Fitting a nanobody to a bacterial acetyltransferase

The site on this putative bacterial acetyltransferase poses a problem of mixed chemistry. Across a helical face and a neighbouring strand, nonpolar groups lie among charged side chains, so a binder has to cover the former without depriving the latter of water or a partner.

The target sequence is: MLTQYLDSVTLFCTRDEQLNITGFAGVNKNRLDILFIDPNHRGKKLGTQLLTHAIEHFDIRELDVNEQNTQALGFYLRHGFDVVSRSEVDGLGQPYPMLRMRLPRRN

The starting nanobody (VHH) is: QLQLVESGGGLVQAGGSLRLSCTASGSIYGMGWFRQGPGKEREFVAVINWDSSRTYYVDSVKGRFTISRDNAKNTLYLQMNSLKSEDTAVYYCAAWPDDPDDYDAYWGKGTRVTVSS

Computed backbone of the complex, before any changes:
Amino acid sequence: MLTQYLDSVTLFCTRDEQLNITGFAGVNKNRLDILFIDPNHRGKKLGTQLLTHAIEHFDIRELDVNEQNTQALGFYLRHGFDVVSRSEVDGLGQPYPMLRMRLPRRN
Amino acid sequence: QLQLVESGGGLVQAGGSLRLSCTASGSIYGMGWFRQGPGKEREFVAVINWDSSRTYYVDSVKGRFTISRDNAKNTLYLQMNSLKSEDTAVYYCAAWPDDPDDYDAYWGKGTRVTVSS
């Protein structure tokens, strides 16, 4: 898995045998800012690989998801994130309500 | 394919109570309630995890609504107390199936709640 830095966001990706990028994630401190899977490679558990890598190697514990993106919401719920707050606006102040999700500490 | 059936909606006066139910046809790991008021997009209301240990409610309903689930019956509930006119909406249950390859939310047809003054 390759890691690449862009400004304050750390990027890493998955590749196929021909080294084509099949998915990537972006992390900033303890937040997951980006998770993208190439539509042609869905169903290969690439999202789980990227998220697990982010949690284990970058200590990701938080993310925001648009509440209308219920597929992403379900994905993060399955991986143990809980909804902890709701904002009426996104990070740009636009009226797209966002759910903040957090991975609880394991004790 | 997962199917969901809601019930319990109706007309109620402000300050009153209703209990919504949603029964799923199969195994689910996450469930929640959304609502759509007149002329608005469907919005998040509440969610509960698989063993009921974690819940979240939007601020506008916190303290008035209680989400719960009965896994033996594959049924989700929303107890709505101290209802206000702004709670008027079609309420939809959402469920995420217990299938590692399926992250789509499945929806009921909705149940209408009307709160009158």
């Amino acid at each position: 898995m390759l890691t690449q830095y862009l400004d304050s966001v750390t990027l890493f990706c998955t590749r196929d045998e021909q080294l084509n990028i099949t998915g990537f994630a972006g992390v900033n401190k303890n937040r997951l800012d980006i998770l993208f899977i190439d539509p042609n490679h869905r169903g290969k558990k690439l999202g789980t690989q990227l998220l697990t890598h982010a949690i284990e190697h970058f200590d990701i514990r938080e993310l925001d998801v648009n509440e209308q993106n219920t597929q992403a919401l379900g994905f993060y719920l399955r991986h143990g994130f809980d909804v902890v707050s709701r904002s009426e606006v996104d990070g740009l102040g636009q009226p797209y309500p966002m759910l903040r999700m957090r991975l609880p500490r394991r004790n | 394919q997962l199917q969901l059936v809601e019930s319990g909606g109706g007309l109620v006066q402000a300050g009153g109570s209703l209990r919504l139910s949603c029964t799923a046809s199969g195994s689910i790991y996450g469930m929640g309630w959304f609502r759509q008021g007149p002329g608005k997009e469907r919005e998040f209301v509440a969610v509960i995890n698989w063993d009921s240990s974690r819940t979240y409610y939007v601020d506008s309903v916190k303290g008035r609504f209680t989400i719960s689930r009965d896994n033996a019956k594959n049924t989700l509930y929303l107890q709505m107390n101290s209802l206000k006119s702004e709670d008027t909406a079609v309420y939809y249950c959402a469920a995420w199936p217990d299938d590692p390859d399926d992250y789509d939310a499945y929806w009921g047809k909705g149940t209408r709640v009307t709160v009158s003054s």

Numbering runs sequentially along each chain and follows no antibody scheme. All structures and outcomes here are computed predictions, and none has been checked by experiment. Each candidate is made from the running best and compared with it.

In the starting model, the binder's Tyr29 in CDR1 and its Trp96 and Tyr103 in CDR3 rest on the target helix spanning Thr70 to His79. Binder Asp98 and Asp101 form salt bridges with target Arg78 and Lys45, respectively. Binder Val47, Arg54, Tyr56 and Val58 line the target strand from Asp82 to Arg86.

The first candidate, with aspartate in place of Pro100 in the binder's CDR3, ranks higher than the start. The proline only grazes target Lys45 and Arg78, whereas the aspartate forms a salt bridge with Arg78, and binder Tyr103 gains contact with target Gly74. A carboxylate plausibly suits this basic patch, and the edit is carried forward.

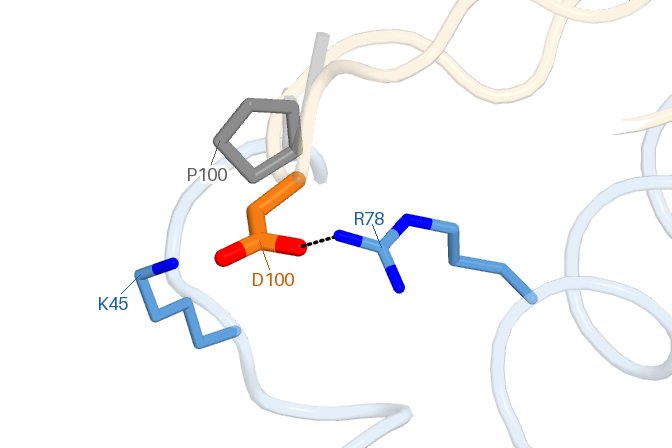
Aspartate (orange) in place of binder Pro100 (gray), with target Lys45 and Arg78 in blue. Each close-up shows one of several predicted models, with close polar atoms joined by dashes; a bond that most other predictions lack is treated as absent in the text.

Isoleucine in place of Tyr29 in CDR1 is predicted to weaken binding. The tyrosine lies against target Leu77 and Arg78, while isoleucine keeps only Arg78. The shorter, branched side chain probably cannot span both, and the tyrosine stays.

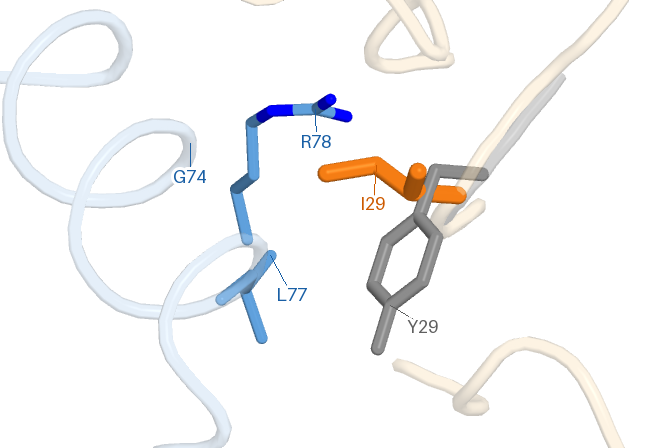
Isoleucine in place of binder Tyr29, with target Gly74, Leu77 and Arg78.

Threonine in place of the same Tyr29 also ranks lower than the running best and is set aside. Smaller and polar, it scarcely reaches target Leu77 or Arg78. Together, the two edits suggest that this part of the helix is better covered by a broad ring.

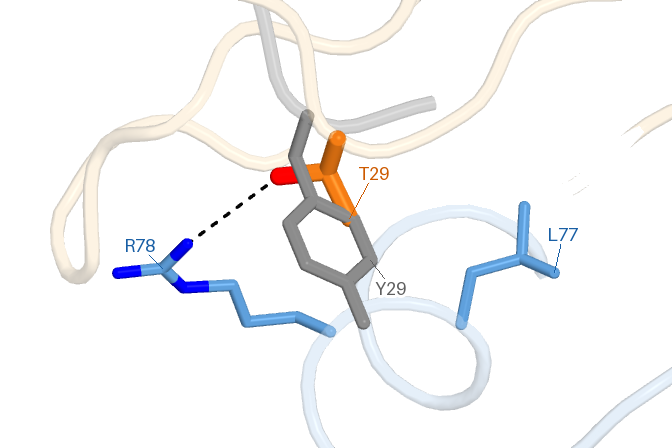
Threonine in place of binder Tyr29, with target Leu77 and Arg78.

With tryptophan in place of the binder's Asp100, the candidate ranks far lower. The aspartate pairs with target Arg78, but the tryptophan variant cannot be placed reliably, so its contacts are unknown. A bulky, uncharged indole may fit poorly beside the basic patch. Asp100 is retained.

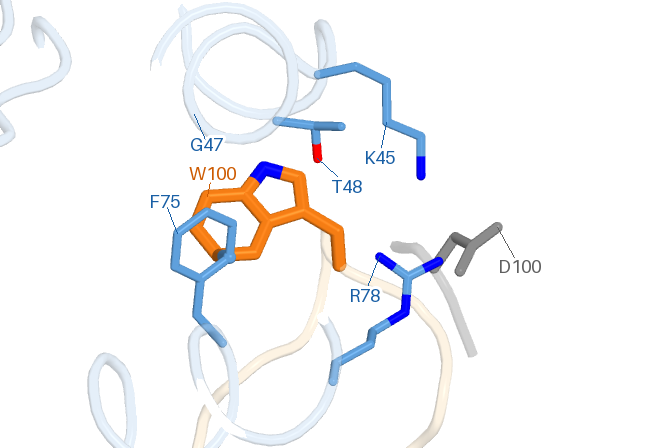
Tryptophan in place of binder Asp100, with target Lys45, Thr48, Phe75 and Arg78.

Tryptophan in place of Tyr56, just beyond CDR2, underperforms severely in silico and is dropped. The tyrosine lies along target Val83, Val84 and Ser85 and hydrogen bonds to the backbone of target Arg86. No dependable binding geometry emerges with tryptophan, so it is only an inference that the larger ring is too much for this spot.

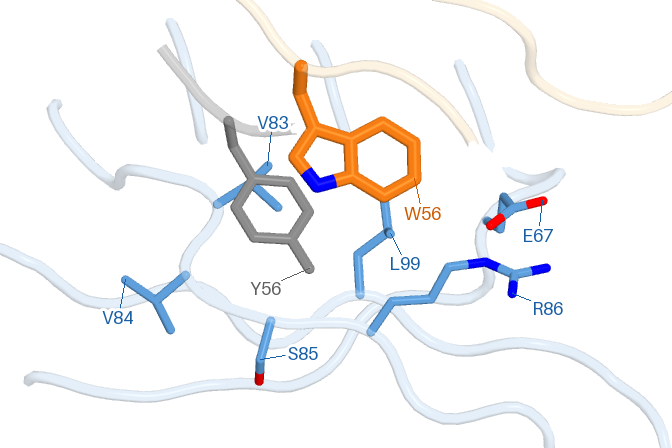
Tryptophan in place of binder Tyr56, with target Glu67, Val83 to Arg86 and Leu99.

Lysine in place of Tyr103 in CDR3 leaves the ranking about level. The tyrosine covers target Gly74, Phe75, Arg78 and His79, while lysine merely brushes target Gln71. Binder Asp100 loses its salt bridge, but the backbone of binder Asp102 gains a hydrogen bond to Gln71, and binder Asp104 moves its own from Gln71 to target Thr70. These new contacts may offset the lost ring. With no clear gain, the edit is not kept.

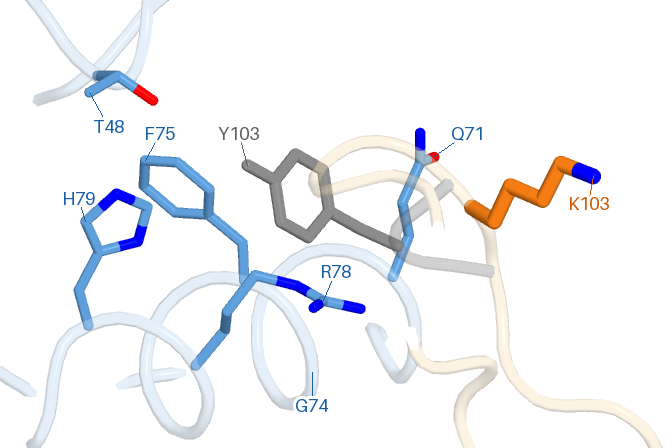
Lysine in place of binder Tyr103, with target Gln71, Gly74, Phe75, Arg78 and His79.

Arginine in place of Trp50 in CDR2 is predicted to strengthen binding. The tryptophan has no persistent contact with the target, and the arginine sits near target Arg78, where like charges would ordinarily repel. The contacts do not explain the gain, but Arg50 joins Asp100 in the running best.

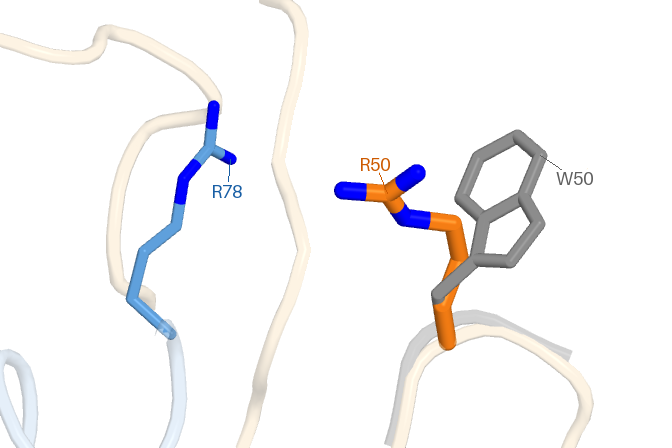
Arginine in place of binder Trp50, with target Arg78.

A candidate with tyrosine in place of the binder's Asp100 is predicted to bind more weakly and is discarded. The salt bridge to target Arg78 gives way to a glancing contact. Binder Asp104 also trades its hydrogen bond with target Gln71 for simple packing, and binder Arg50 no longer lies near Arg78. Both aromatic replacements fall short of aspartate, which suggests a preference for a small acidic side chain here.

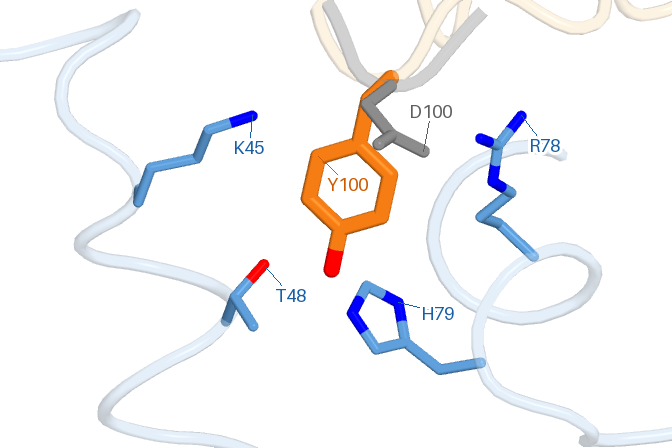
Tyrosine in place of binder Asp100, with target Lys45, Thr48, Arg78 and His79.

Leucine in place of the binder's Tyr103 ranks far lower, so the tyrosine remains. Leucine touches target Gln71 and Phe75 but gives up Gly74, Arg78 and His79, and new backbone hydrogen bonds from binder Pro97 and Asp99 to target Arg78 do not rescue it. Since lysine is tolerated, loss of the ring cannot be the whole cause. Perhaps a flexible, charged side chain lets the loop settle in a way that a branched, nonpolar one does not.

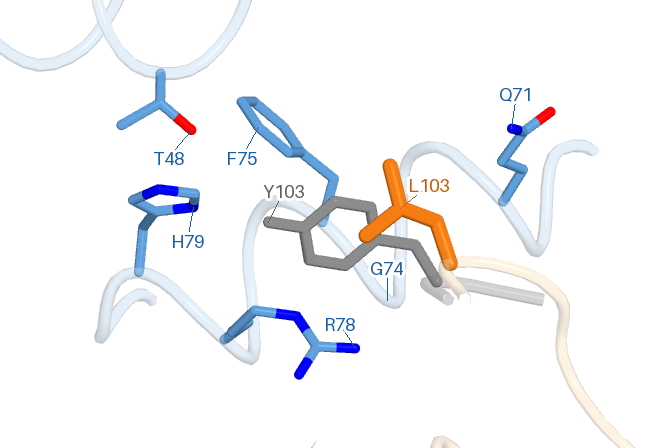
Leucine in place of binder Tyr103, with target Gln71, Gly74, Phe75, Arg78 and His79.

Glutamate in place of Asp99 in CDR3 makes no appreciable difference in silico. The aspartate is at the edge of contact with target Arg78, whereas the glutamate makes a backbone hydrogen bond to it, and binder Tyr29 adds packing against target Gly74. The charge is conserved and the extra length seems to offer little, so the running best stands.

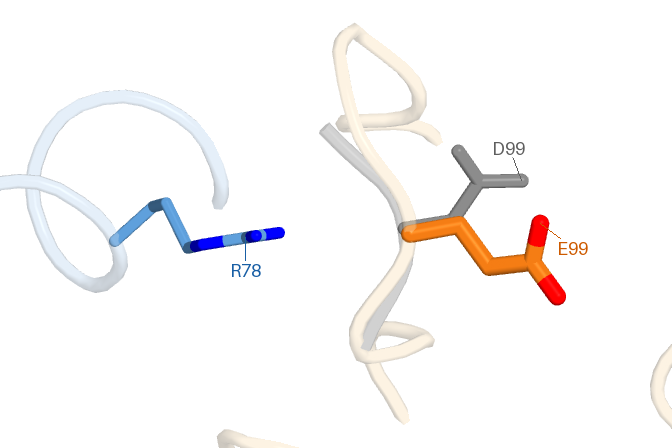
Glutamate in place of binder Asp99, with target Arg78.

With serine in place of Arg54 in CDR2, the candidate outperforms the running best in silico. The arginine lies against target Asp82 and Pro104 and forms a salt bridge with the former, while serine keeps only the packing against Asp82. Binder Tyr103 also loses contact with target Gly74. These losses do not account for the gain, although immobilizing and desolvating an arginine can cost as much as an exposed salt bridge returns. Ser54 is carried forward.

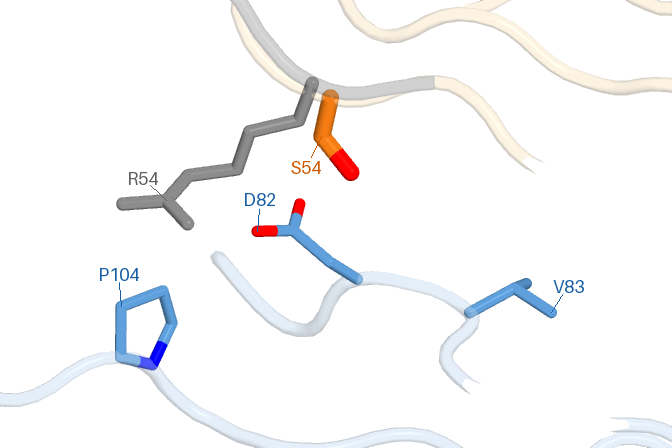
Serine in place of binder Arg54, with target Asp82, Val83 and Pro104.

Phenylalanine in place of the binder's Tyr56 ranks about the same and is not adopted. Its ring covers target Val83 through Arg86 as the tyrosine now does, but it cannot hydrogen bond to the Arg86 backbone. The ring therefore appears to matter more than the hydroxyl.

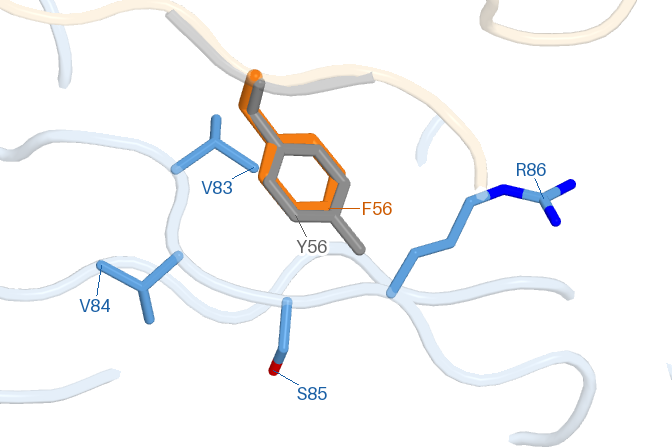
Phenylalanine in place of binder Tyr56, with target Val83 to Arg86.

Histidine in place of that Tyr56 is predicted to weaken binding, and the tyrosine again stays. Histidine keeps target Val83, Val84 and Ser85 but loses Arg86 altogether, and the salt bridge between binder Asp101 and target Lys45 also disappears. A six-membered ring seems to match this strand better than either the smaller, more polar imidazole or the larger indole.

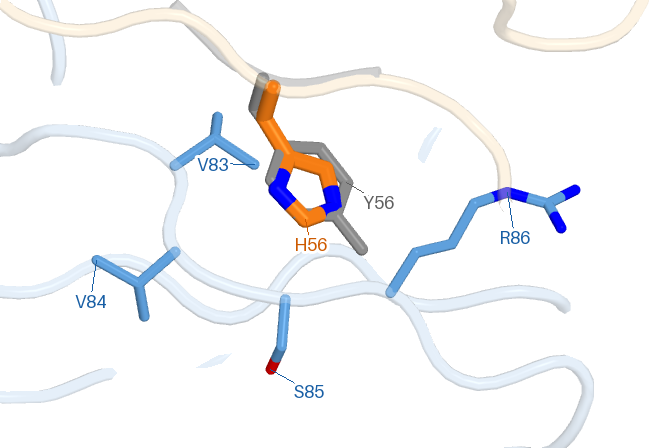
Histidine in place of binder Tyr56, with target Val83 to Arg86.

Tyrosine in place of the binder's Asp99 performs on a par with the running best in silico. The faint contact with target Arg78 is lost, and the new ring finds no lasting partner. Binder Asp100 loses its salt bridge, while binder Tyr103 shifts from target His79 toward Gln71 and Gly74. The side chain at position 99 appears to contribute little, and the edit is left behind.

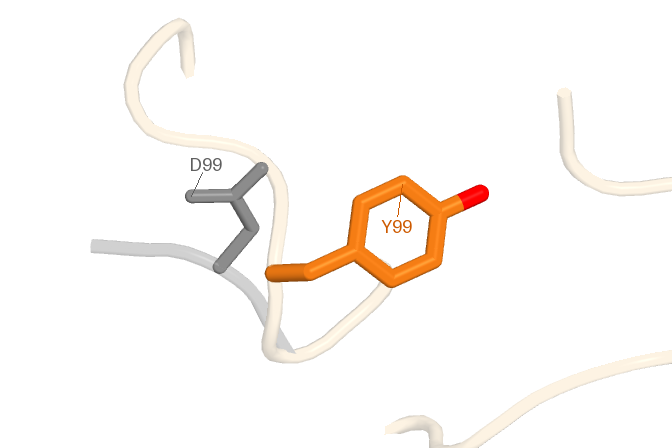
Tyrosine in place of binder Asp99, with no target residue near enough to draw.

Glutamine in place of Asp101 in CDR3 leaves predicted binding essentially unchanged and is not kept. The salt bridge to target Lys45 goes with no replacement, and so does that between binder Asp100 and target Arg78, while binder Tyr103 regains target Gly74. These ion pairs seem dispensable here, which warns against crediting the advantage of Asp100 wholly to its salt bridge.

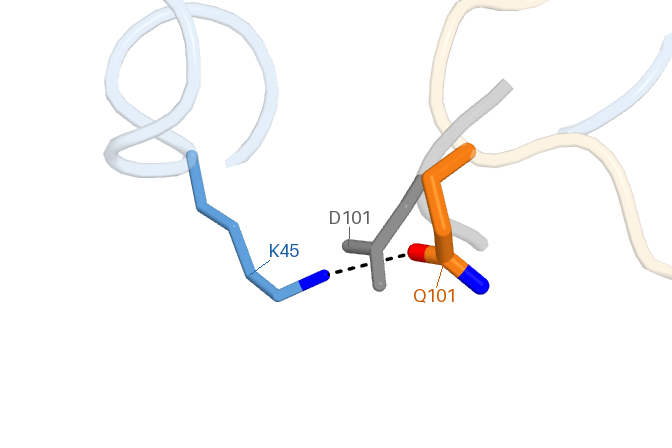
Glutamine in place of binder Asp101, with target Lys45.

A candidate combining threonine in place of Ile28 in CDR1 with serine in place of Pro97 in CDR3 is predicted to bind more tightly. Neither old residue holds a stable contact with the target, nor does Thr28, and Ser97 only skims target Arg78. Binder Asp98 exchanges its salt bridge with Arg78 for a backbone hydrogen bond, and binder Tyr103 gains target Gly74 while losing His79. Removing a proline may relax the loop, but neither edit is tested alone, so neither can take the credit. Both are carried forward.

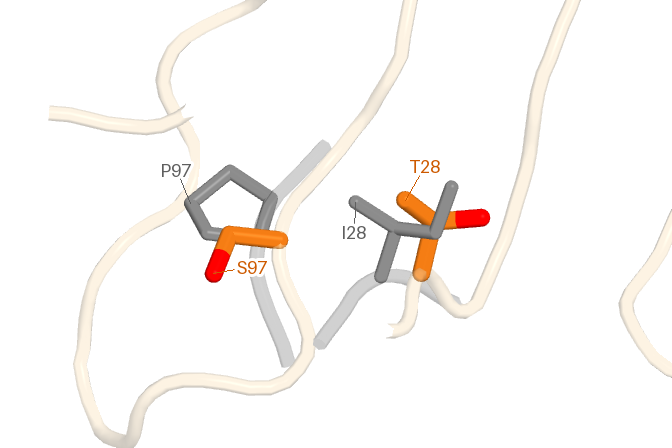
Threonine in place of binder Ile28 and serine in place of binder Pro97, with no target residue near enough to draw.

Tyrosine in place of Trp96 together with tryptophan in place of Asp98, both in CDR3, ranks far lower. In the running best, Trp96 lies on target Leu73, Gly74 and Leu77 and hydrogen bonds to the backbone of target Thr70, while Asp98 makes its backbone hydrogen bond with target Arg78. The edited binder has no trustworthy placement. Loss of the indole at 96, new bulk at 98, or both could be responsible, and neither edit is kept.

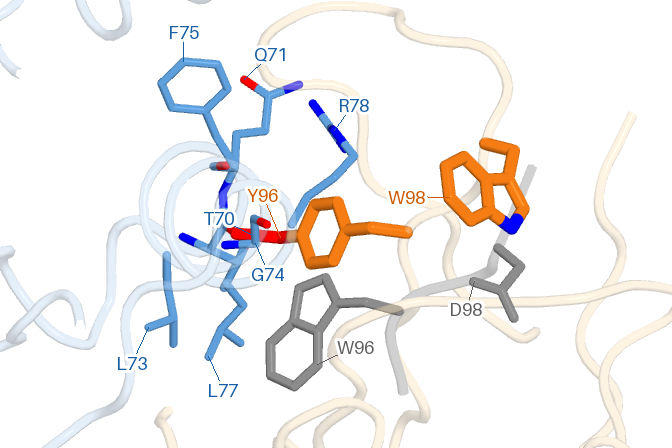
Tyrosine in place of binder Trp96 and tryptophan in place of binder Asp98, with target Thr70, Leu73, Gly74, Leu77 and Arg78.

The best design overall thus carries Thr28, Arg50, Ser54, Ser97 and Asp100. It ranks far higher than the start, and its interface is predicted with confidence.

Its sequence is: QLQLVESGGGLVQAGGSLRLSCTASGSTYGMGWFRQGPGKEREFVAVINRDSSSTYYVDSVKGRFTISRDNAKNTLYLQMNSLKSEDTAVYYCAAWSDDDDDYDAYWGKGTRVTVSS

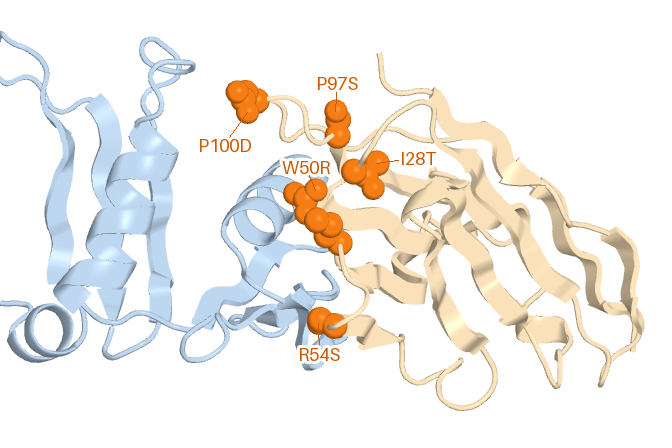
The whole final complex, with the target in pale blue, the binder in pale orange and the side chains that differ from the start as orange spheres.

The predictions favor a binder that lays aromatic side chains over both the target helix and its neighbouring strand. On the helix, binder position 29 does better with tyrosine than with smaller branched residues, and Trp96 and Tyr103 supply broad contact, although Trp96 is never varied alone and lysine is tolerated at 103. On the strand, binder position 56 calls for tyrosine or phenylalanine. Binder Arg42, Phe44, Val47, Val58, Asp104 and Trp107 also contact the target, but their preferences are untested.

Around this core, the predictions favor polar residues in the binder: serine at 54, arginine at 50 for reasons that remain unclear, Thr28 and Ser97 as a pair, and aspartate at 100, even though its salt bridge is absent from the final model. Positions 99 and 101 accept the replacements tried. The edits to avoid are aromatic residues at 100, tryptophan or histidine at 56, isoleucine or threonine at 29, leucine at 103, and tyrosine at 96 combined with tryptophan at 98.